The target is a DUF86 domain-containing protein from Thermococci.

Target sequence: MKIKELLELVDEAIANVKIAIVSNKQRIFESPHTSWEFTKRSLELEDELDRLNKIKDYLSSFEPEEDAEKKFSKEELEELLEYLTLLREMRTHEF

Starting nanobody, numbered sequentially along the chain: QVQLVESGGGVVQPGRSLRLSCAASGFQFEIFNAGWYRQAPGKQRELVASIRGLTDSTNYADSVKGRFTISRDNSKNTMYLQMNSLKPEDTAVYYCAKQKGFAPSSTEYYWGQGTQVTVSS

In silico complex, binder last:
Amino acid sequence: MKIKELLELVDEAIANVKIAIVSNKQRIFESPHTSWEFTKRSLELEDELDRLNKIKDYLSSFEPEEDAEKKFSKEELEELLEYLTLLREMRTHEF
Amino acid sequence: QVQLVESGGGVVQPGRSLRLSCAASGFQFEIFNAGWYRQAPGKQRELVASIRGLTDSTNYADSVKGRFTISRDNSKNTMYLQMNSLKPEDTAVYYCAKQKGFAPSSTEYYWGQGTQVTVSS
Repeated sequence: MKIKELLELVDEAIANVKIAIVSNKQRIFESPHTSWEFTKRSLELEDELDRLNKIKDYLSSFEPEEDAEKKFSKEELEELLEYLTLLREMRTHEF
Repeated sequence: QVQLVESGGGVVQPGRSLRLSCAASGFQFEIFNAGWYRQAPGKQRELVASIRGLTDSTNYADSVKGRFTISRDNSKNTMYLQMNSLKPEDTAVYYCAKQKGFAPSSTEYYWGQGTQVTVSS
């Protein structure tokens, strides 16, 4: 697996989290009586997005054509791929 | 293989300080979520402090805010807990932990063996 392929998964995860943030903000607007739960959720999602942007910056420090297995242990790669795949495939209500 | 080794526990008088260390292998603290948990006799294990990979966002239990500081040294792959103004209620076994995966909602952890901290006169 190349670093550029990991970056593609990160970009897909970022896109999905951004959609979830927008959806959650709409719930806050539509449901003012329960807005504290959605406000807390929005803060959690913004924190997740910040982390994904940092992962992107970290991976971007490597050459795109480089093998990820040279930069990460097997355990690190498995956990990263599991996380990115989950975020890419989750529906907005599952965030 | 993921390994976590705690050190720095001991017996101290109230009001004193200790620094716990956790050396890791098989992963980098820089990119993974990790933290310190403690378990007093007859109580459930509880979060003391956590630090997120890459963002360095920290979180503390209310009982330790302002007294304890979590940190890490990425060049040594070591996480620390600076414990100031220690109280008898801080007496517990302290565990270094790494969350499995990247999600903060993960319920699986890798654990160290623990280090005893005893605060008594």

Every structure and outcome below is computed rather than measured, and real binding may differ.

The first variant carries F27R in the binder's CDR1 and is predicted to be damaging relative to the starting design, which serves as the baseline. F27 lies against the target's E76. An arginine might be expected to pair with that glutamate, but the variant cannot be placed reliably on the target, so the value of the aromatic ring can only be inferred. F27 stays.

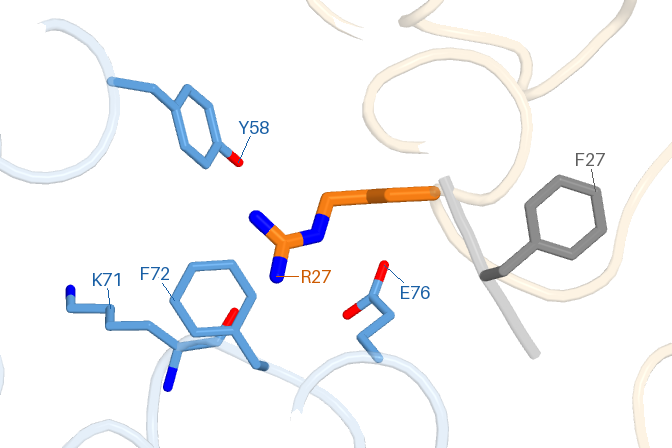
F27R overlaid on the baseline pose, with the old side chain in gray, the new one in orange and target residues Y58, K71, F72 and E76 in blue. Each close-up shows one of several predicted models, with close polar atoms joined by dashes; only those that persist from model to model count as bonds in the text.

In CDR3, F102P is also predicted to be damaging. The phenylalanine rests among the target's R51, I55, E79, L80 and Y83, whereas the proline variant has no dependable binding geometry. Proline removes the aromatic ring and constrains the backbone, and either change could be responsible. The baseline is unchanged.

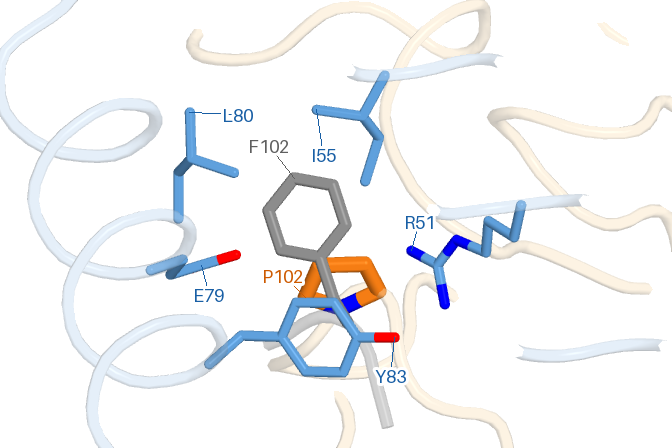
F102P overlaid on the baseline pose, among target residues R51, I55, E79, L80 and Y83.

Made together, N33D in CDR1 and S105Y in CDR3 are predicted to be strongly advantageous. N33 only grazes the target's R51, but the similarly sized aspartate forms a salt bridge with it. S105 has no consistent partner, while the tyrosine hydrogen bonds to the target's E48 and packs against E48, Y83, L86, L87 and M90. Nearby, the backbone of the binder's A103 gains a hydrogen bond to target R51, and the binder's F102 loses contact with target I55 and E79.

Both the charge pair and the added packing are plausible sources of the gain, and this variant cannot separate them. The two mutations enter the baseline.

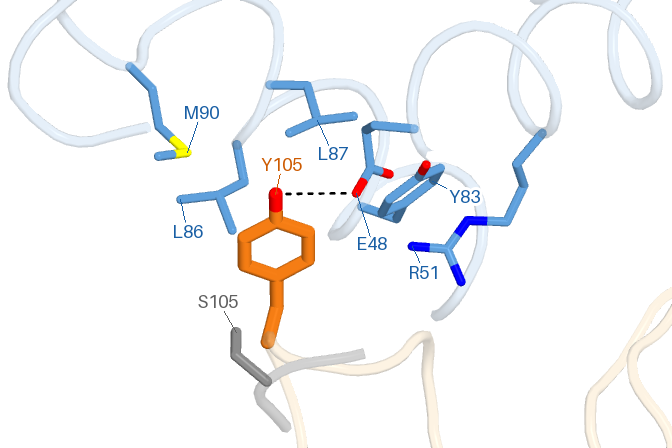
S105Y with target residues E48, R51, Y83, L86, L87 and M90.

T55V, in CDR2, is predicted to be tolerated, with essentially no change from the new baseline. Threonine and valine have similar shapes, and each rests against the target's K54, which suggests that the hydroxyl contributes little. The binder's Y105 loses its hydrogen bond to target E48 at no evident cost. With nothing gained, T55 is retained.

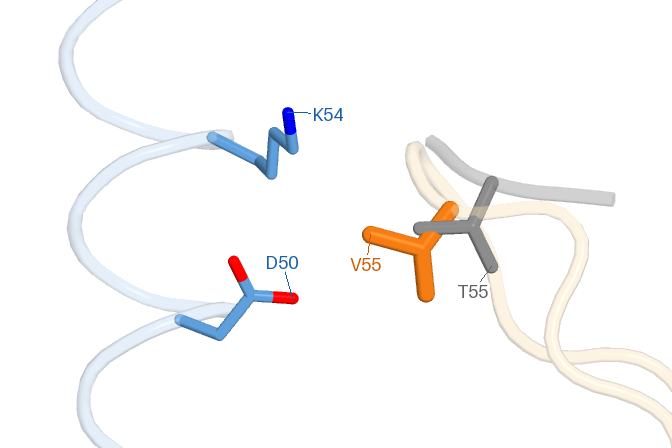
T55V beside target residues D50 and K54.

The next variant combines R52E in CDR2 with G101K in CDR3 and is predicted to be severely damaging. R52 forms a salt bridge with the target's D47 but also lies against the like-charged R51. E52 pairs with R51 instead. K101 exchanges the glycine's backbone hydrogen bond to target E79 for packing and a salt bridge with target E82. Elsewhere, the binder's F32 gains contact with E79, and its Y105 loses the bond to target E48.

New salt bridges therefore do not guarantee a better design. Losing the glycine may outweigh them, although this pair alone cannot show which mutation is responsible. The variant is set aside.

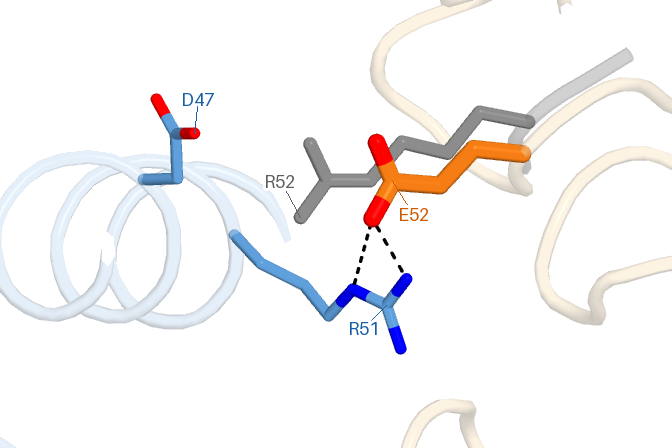
R52E with target residues D47 and R51.

For F102D, the predicted effect is severely damaging. In the baseline, this CDR3 ring contacts the target's R51, L80 and Y83; with aspartate, the placement of the binder becomes uncertain. A small charged group is costly to remove from water and probably cannot replace a ring against leucine and tyrosine. As with proline, the result points to a need for hydrophobic bulk, and F102 remains.

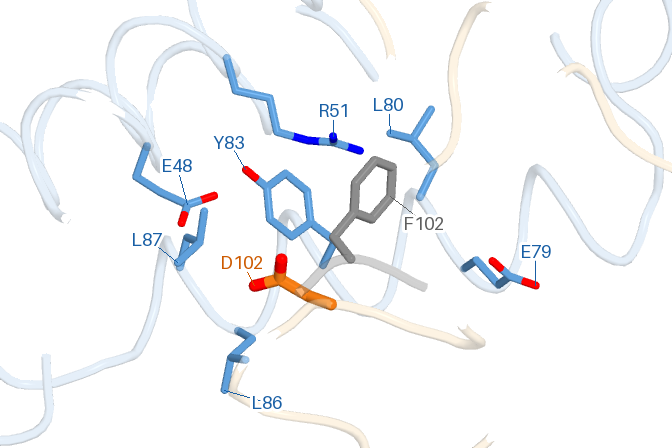
F102D with surrounding target residues, including R51, E79, L80 and Y83.

Pairing L54Q in CDR2 with A103W in CDR3 is predicted to be damaging. L54 touches the target's K54, I55 and Y58, but the more polar glutamine keeps only K54. W103 preserves the alanine's backbone hydrogen bond to target R51 and adds no packing despite its size. Lost hydrophobic contact at position 54 is a reasonable explanation, though the tryptophan may carry its own cost. Neither mutation is kept.

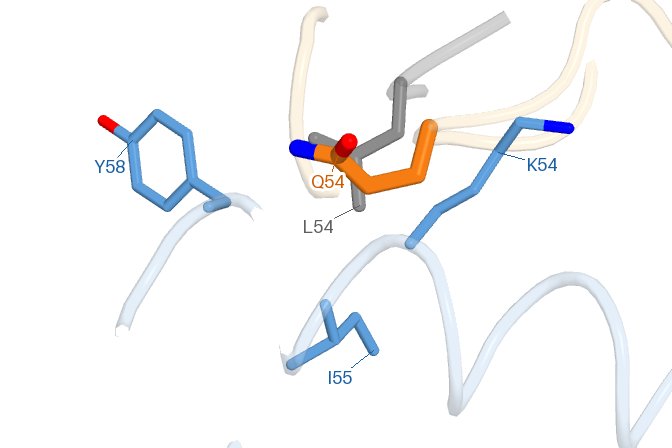
L54Q against target residues K54, I55 and Y58.

A103S, on its own, is predicted to be advantageous. Where alanine offers a backbone hydrogen bond to the target's R51, serine hydrogen bonds to target E48 and sits against Y83. The binder's F102 takes over the backbone bond to R51, giving up its packing there and regaining target I55. In CDR1, F32 gains contact with target E79 as E30 leaves target Y58, and in CDR3, Y105 no longer bonds to E48.

A small polar side chain seems to suit this spot, where it can reach an acidic partner without crowding the loop. S103 joins D33 and Y105 in the baseline.

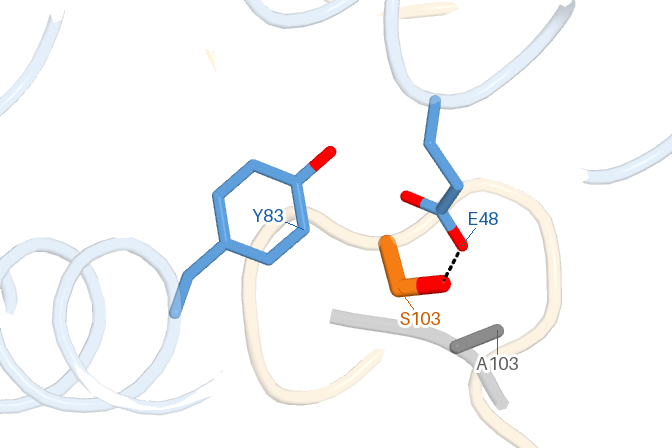
A103S with target residues E48 and Y83.

In CDR1, Q28T is predicted to be damaging. Both glutamine and threonine hydrogen bond to the target's E76 through backbone and side chain alike. The one loss lies in another loop, where the binder's P104 stops touching target R51. The local contacts do not explain the result, and Q28 stays.

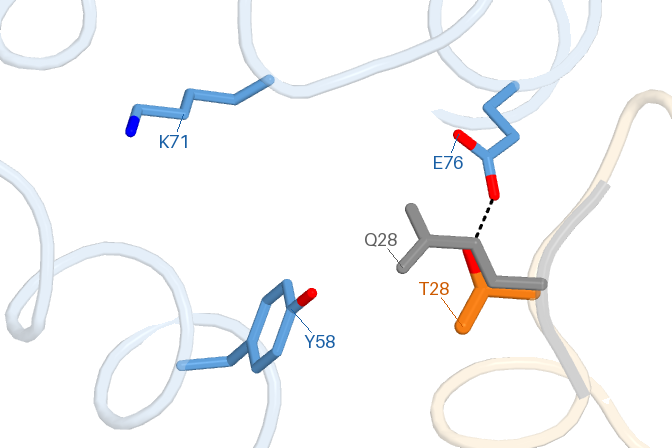
Q28T near target residues Y58, K71 and E76.

The CDR2 mutation L54Y is predicted to be severely damaging. Leucine fits against the target's K54, I55 and Y58, but tyrosine yields no trustworthy arrangement of the complex. Its long, rigid ring may be too large for the site. Taken with the earlier glutamine variant, this suggests a preference for a medium-sized aliphatic residue, and the baseline keeps L54.

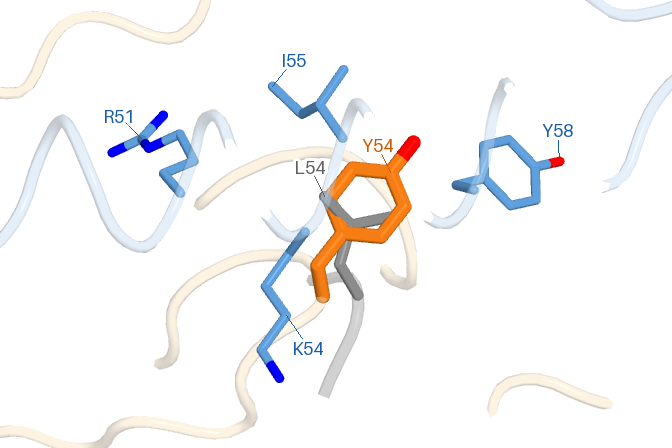
L54Y with target residues R51, K54, I55 and Y58.

A severely damaging effect is also predicted for G101I in CDR3. Isoleucine reaches the target's R51, but the glycine's backbone hydrogen bond to target E79 disappears. The disturbance spreads along the binder's loop: F102 loses its backbone bond to R51, and S103 loses both target partners, E48 and Y83. A branched side chain probably does not fit the loop shape that glycine allows, and the mutation is discarded.

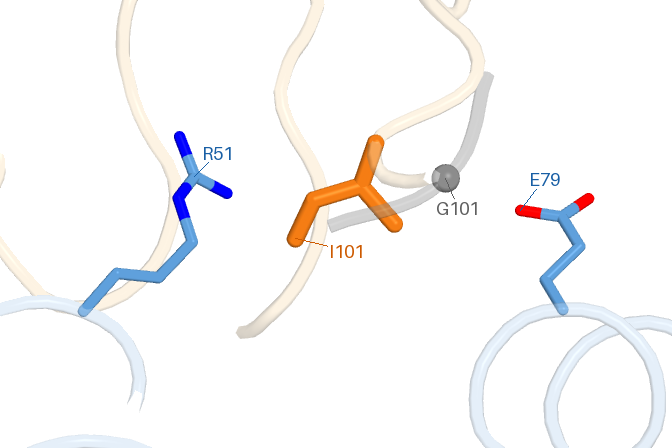
G101I with target residues R51 and E79.

At the same position, G101P is predicted to be severely damaging. Proline touches the target's Y83 but makes no backbone bond to E79. The binder's S103 loses its bond to target E48, and P104 separates from target D47 and R51. The binder's R52 regains a salt bridge with D47 and contact with R51, without making up the difference. Proline lacks both the amide hydrogen and the flexibility of glycine, and either could matter here. G101 stays.

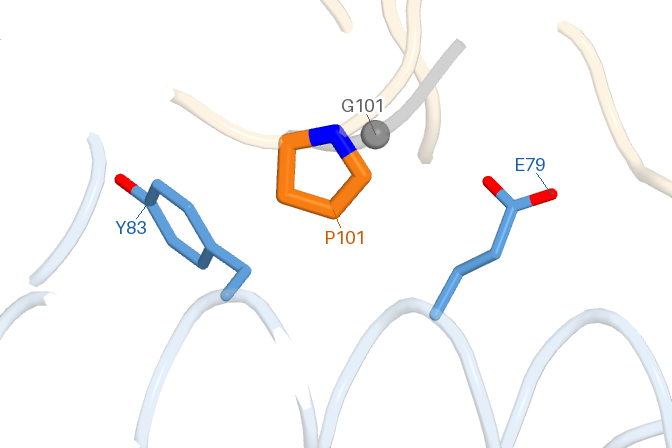
G101P with target residues E79 and Y83.

A variant carrying Q28K in CDR1 and F102W in CDR3 is predicted to be damaging. Tryptophan keeps all the phenylalanine's contacts, adds packing with the target's F72 and E76, and hydrogen bonds to the E76 backbone. Lysine, however, gives up the glutamine's hydrogen bonds to E76 and only brushes the target. The binder's Q1, G26 and F27 also lose their contacts with target E75, S73 and E76, respectively.

The losses around CDR1 may outweigh the larger ring's extra contacts, or the ring may itself displace that edge of the binder. The two effects are not separated, and neither mutation is carried forward.

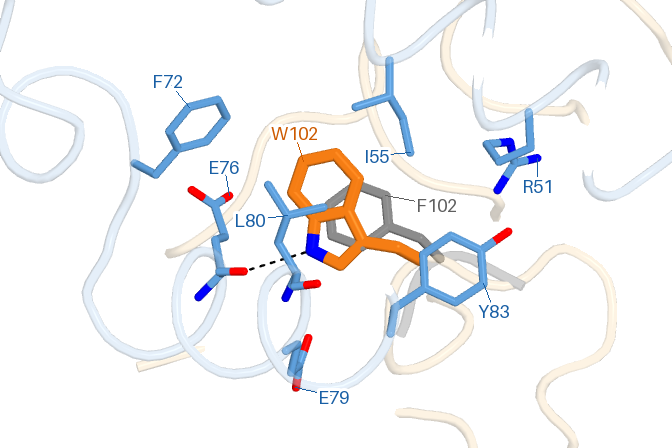
F102W among target residues R51, I55, F72, E76, E79, L80 and Y83.

D33E, in CDR1, is predicted to be severely damaging. Aspartate forms a salt bridge with the target's R51, whereas glutamate hardly engages it. In CDR3, F102 gains packing with R51, but S103 loses its bond to target E48 and P104 loses target D47 and R51. Because the charge is unchanged, the likely cause is geometry: an extra methylene puts the carboxylate out of position. D33 is retained.

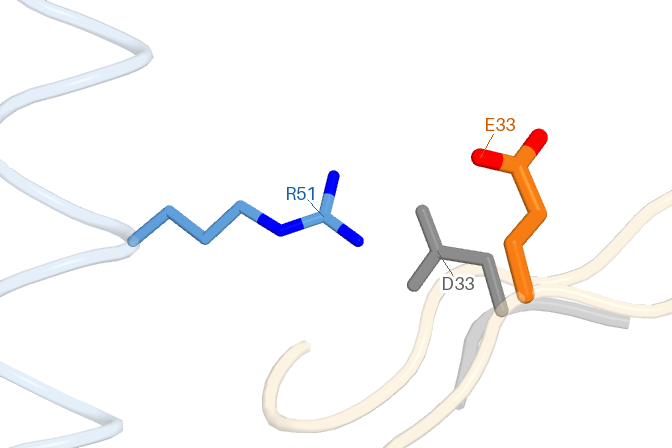
D33E beside target residue R51.

In CDR2, G53N is predicted to be severely damaging. The glycine makes only marginal contact with the target's R51, yet with asparagine no reliable complex emerges. Direct contacts do not account for this. Glycine may provide clearance or a backbone conformation that the loop needs, and it remains in the baseline.

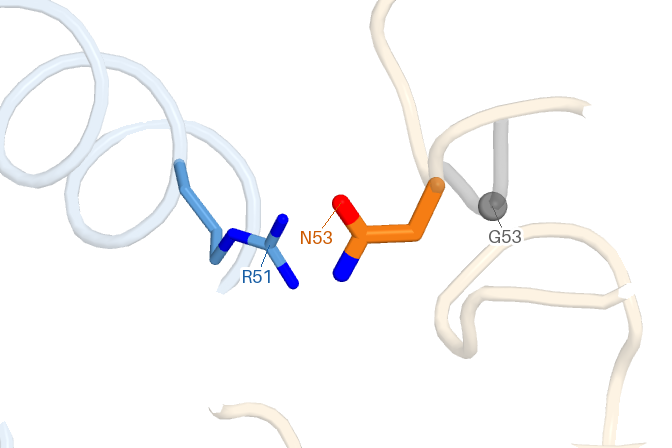
G53N near target residue R51.

The CDR3 mutation G101R is predicted to be severely damaging. Arginine only skims the target's E79 and E82, forming no salt bridge, and the backbone bond to E79 is lost. Once more, the binder's S103 parts from target E48, and P104 from target D47 and R51. Contacts regained by the binder's R52, with D47 and R51, and F102, with R51, do not compensate. Branched, cyclic and charged replacements all lose the same backbone bond, which argues that the loop depends on glycine itself. G101 is kept.

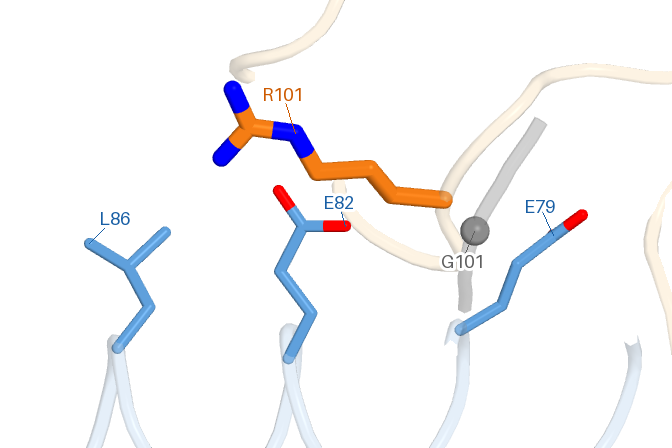
G101R with target residues E79, E82 and L86.

For F32H in CDR1, the predicted effect is damaging. Phenylalanine spans the target's E76 and E79; histidine stays against E76 and hydrogen bonds to it, but loses E79. The binder's I31 and R52 gain contacts with target R51, while its Q1, F102 and S103 lose contacts with target E75, I55 and E48, respectively. The larger, nonpolar ring appears to seat the binder better, even beside acidic residues, and F32 stays.

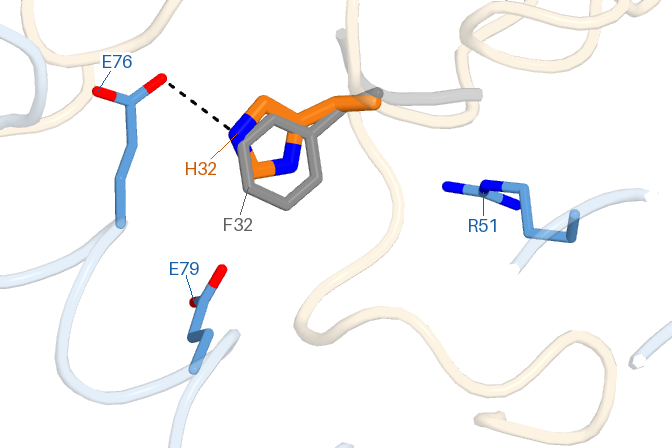
F32H with target residues R51, E76 and E79.

Made alone, R52E in CDR2 is predicted to be advantageous. In the current baseline, R52 has no salt bridge to the target's D47 and simply lies near the positive R51. Glutamate replaces that likely repulsion with salt bridges to target R51 and K54, apparently enough to offset its closeness to the negative D50. This suggests that G101K caused the damage in the earlier pairing, although the baseline has since changed at position 103. E52 is carried forward.

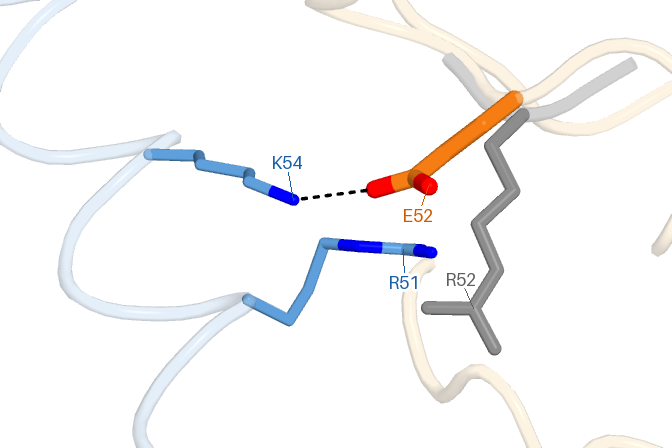
R52E with target residues R51 and K54.

Repeated on this baseline, Q28T is again predicted to be damaging. Here Q28 hydrogen bonds to the target's E76, packs against it and also bonds to the backbone of target K71. Threonine preserves the hydrogen bonds to E76 but loses the packing and the link to K71, plausibly because it is shorter. Reach may be only part of the reason, since the mutation is also damaging on the earlier baseline, which lacks those contacts. Q28 remains.

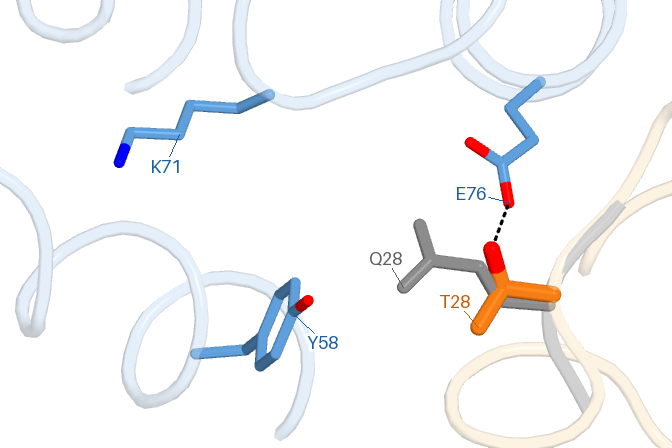
Q28T alongside target residues Y58, K71 and E76.

The best design overall carries N33D, R52E, A103S and S105Y. Together these are predicted to be strongly advantageous over the start, and the interface is modelled with confidence.

Final sequence: QVQLVESGGGVVQPGRSLRLSCAASGFQFEIFDAGWYRQAPGKQRELVASIEGLTDSTNYADSVKGRFTISRDNSKNTMYLQMNSLKPEDTAVYYCAKQKGFSPYSTEYYWGQGTQVTVSS

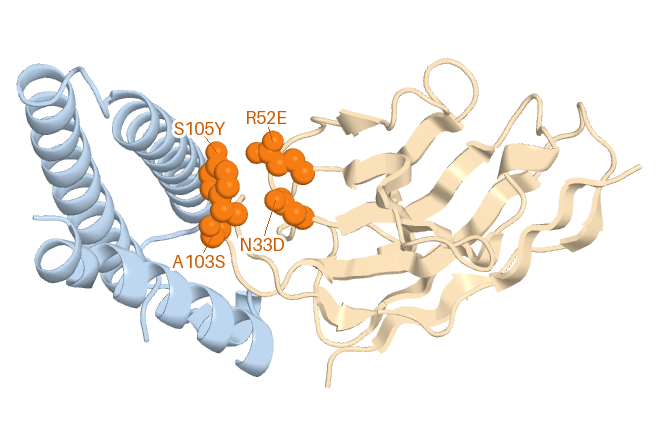
The whole final complex, with the target in pale blue, the binder in pale orange and the side chains changed by N33D, R52E, A103S and S105Y as orange spheres.

Against this target, the predictions favor a binder that meets the basic R51 and K54 with acidic side chains: a short aspartate at position 33 and a glutamate at 52. They also favor hydrophobic packing, with the binder's F102 against target I55, E79, L80 and Y83, its L54 against target K54, I55 and Y58, and its I31 against target Y58 and F72. Around the target's E76, the preferred binder residues are phenylalanines at 27 and 32 and a hydrogen-bonding glutamine at 28.

In CDR3, the favored design holds the target's E79 through a salt bridge from K98 and a backbone bond from G101, and reaches target E48 with the small, polar S103. The binder's P104 lies against target D47, E48 and R51. Its Y105 now contacts target E44 and D47, having changed partners since its introduction, so its individual role is less certain.

The predictions argue against replacing the binder's glycines at 53 and 101, removing the aromatic ring at 102, lengthening the acid at 33 or placing a bulky ring at 54. They also disfavor adding positive charge merely because a target glutamate is near, especially where it costs an existing hydrogen bond or a well-packed ring.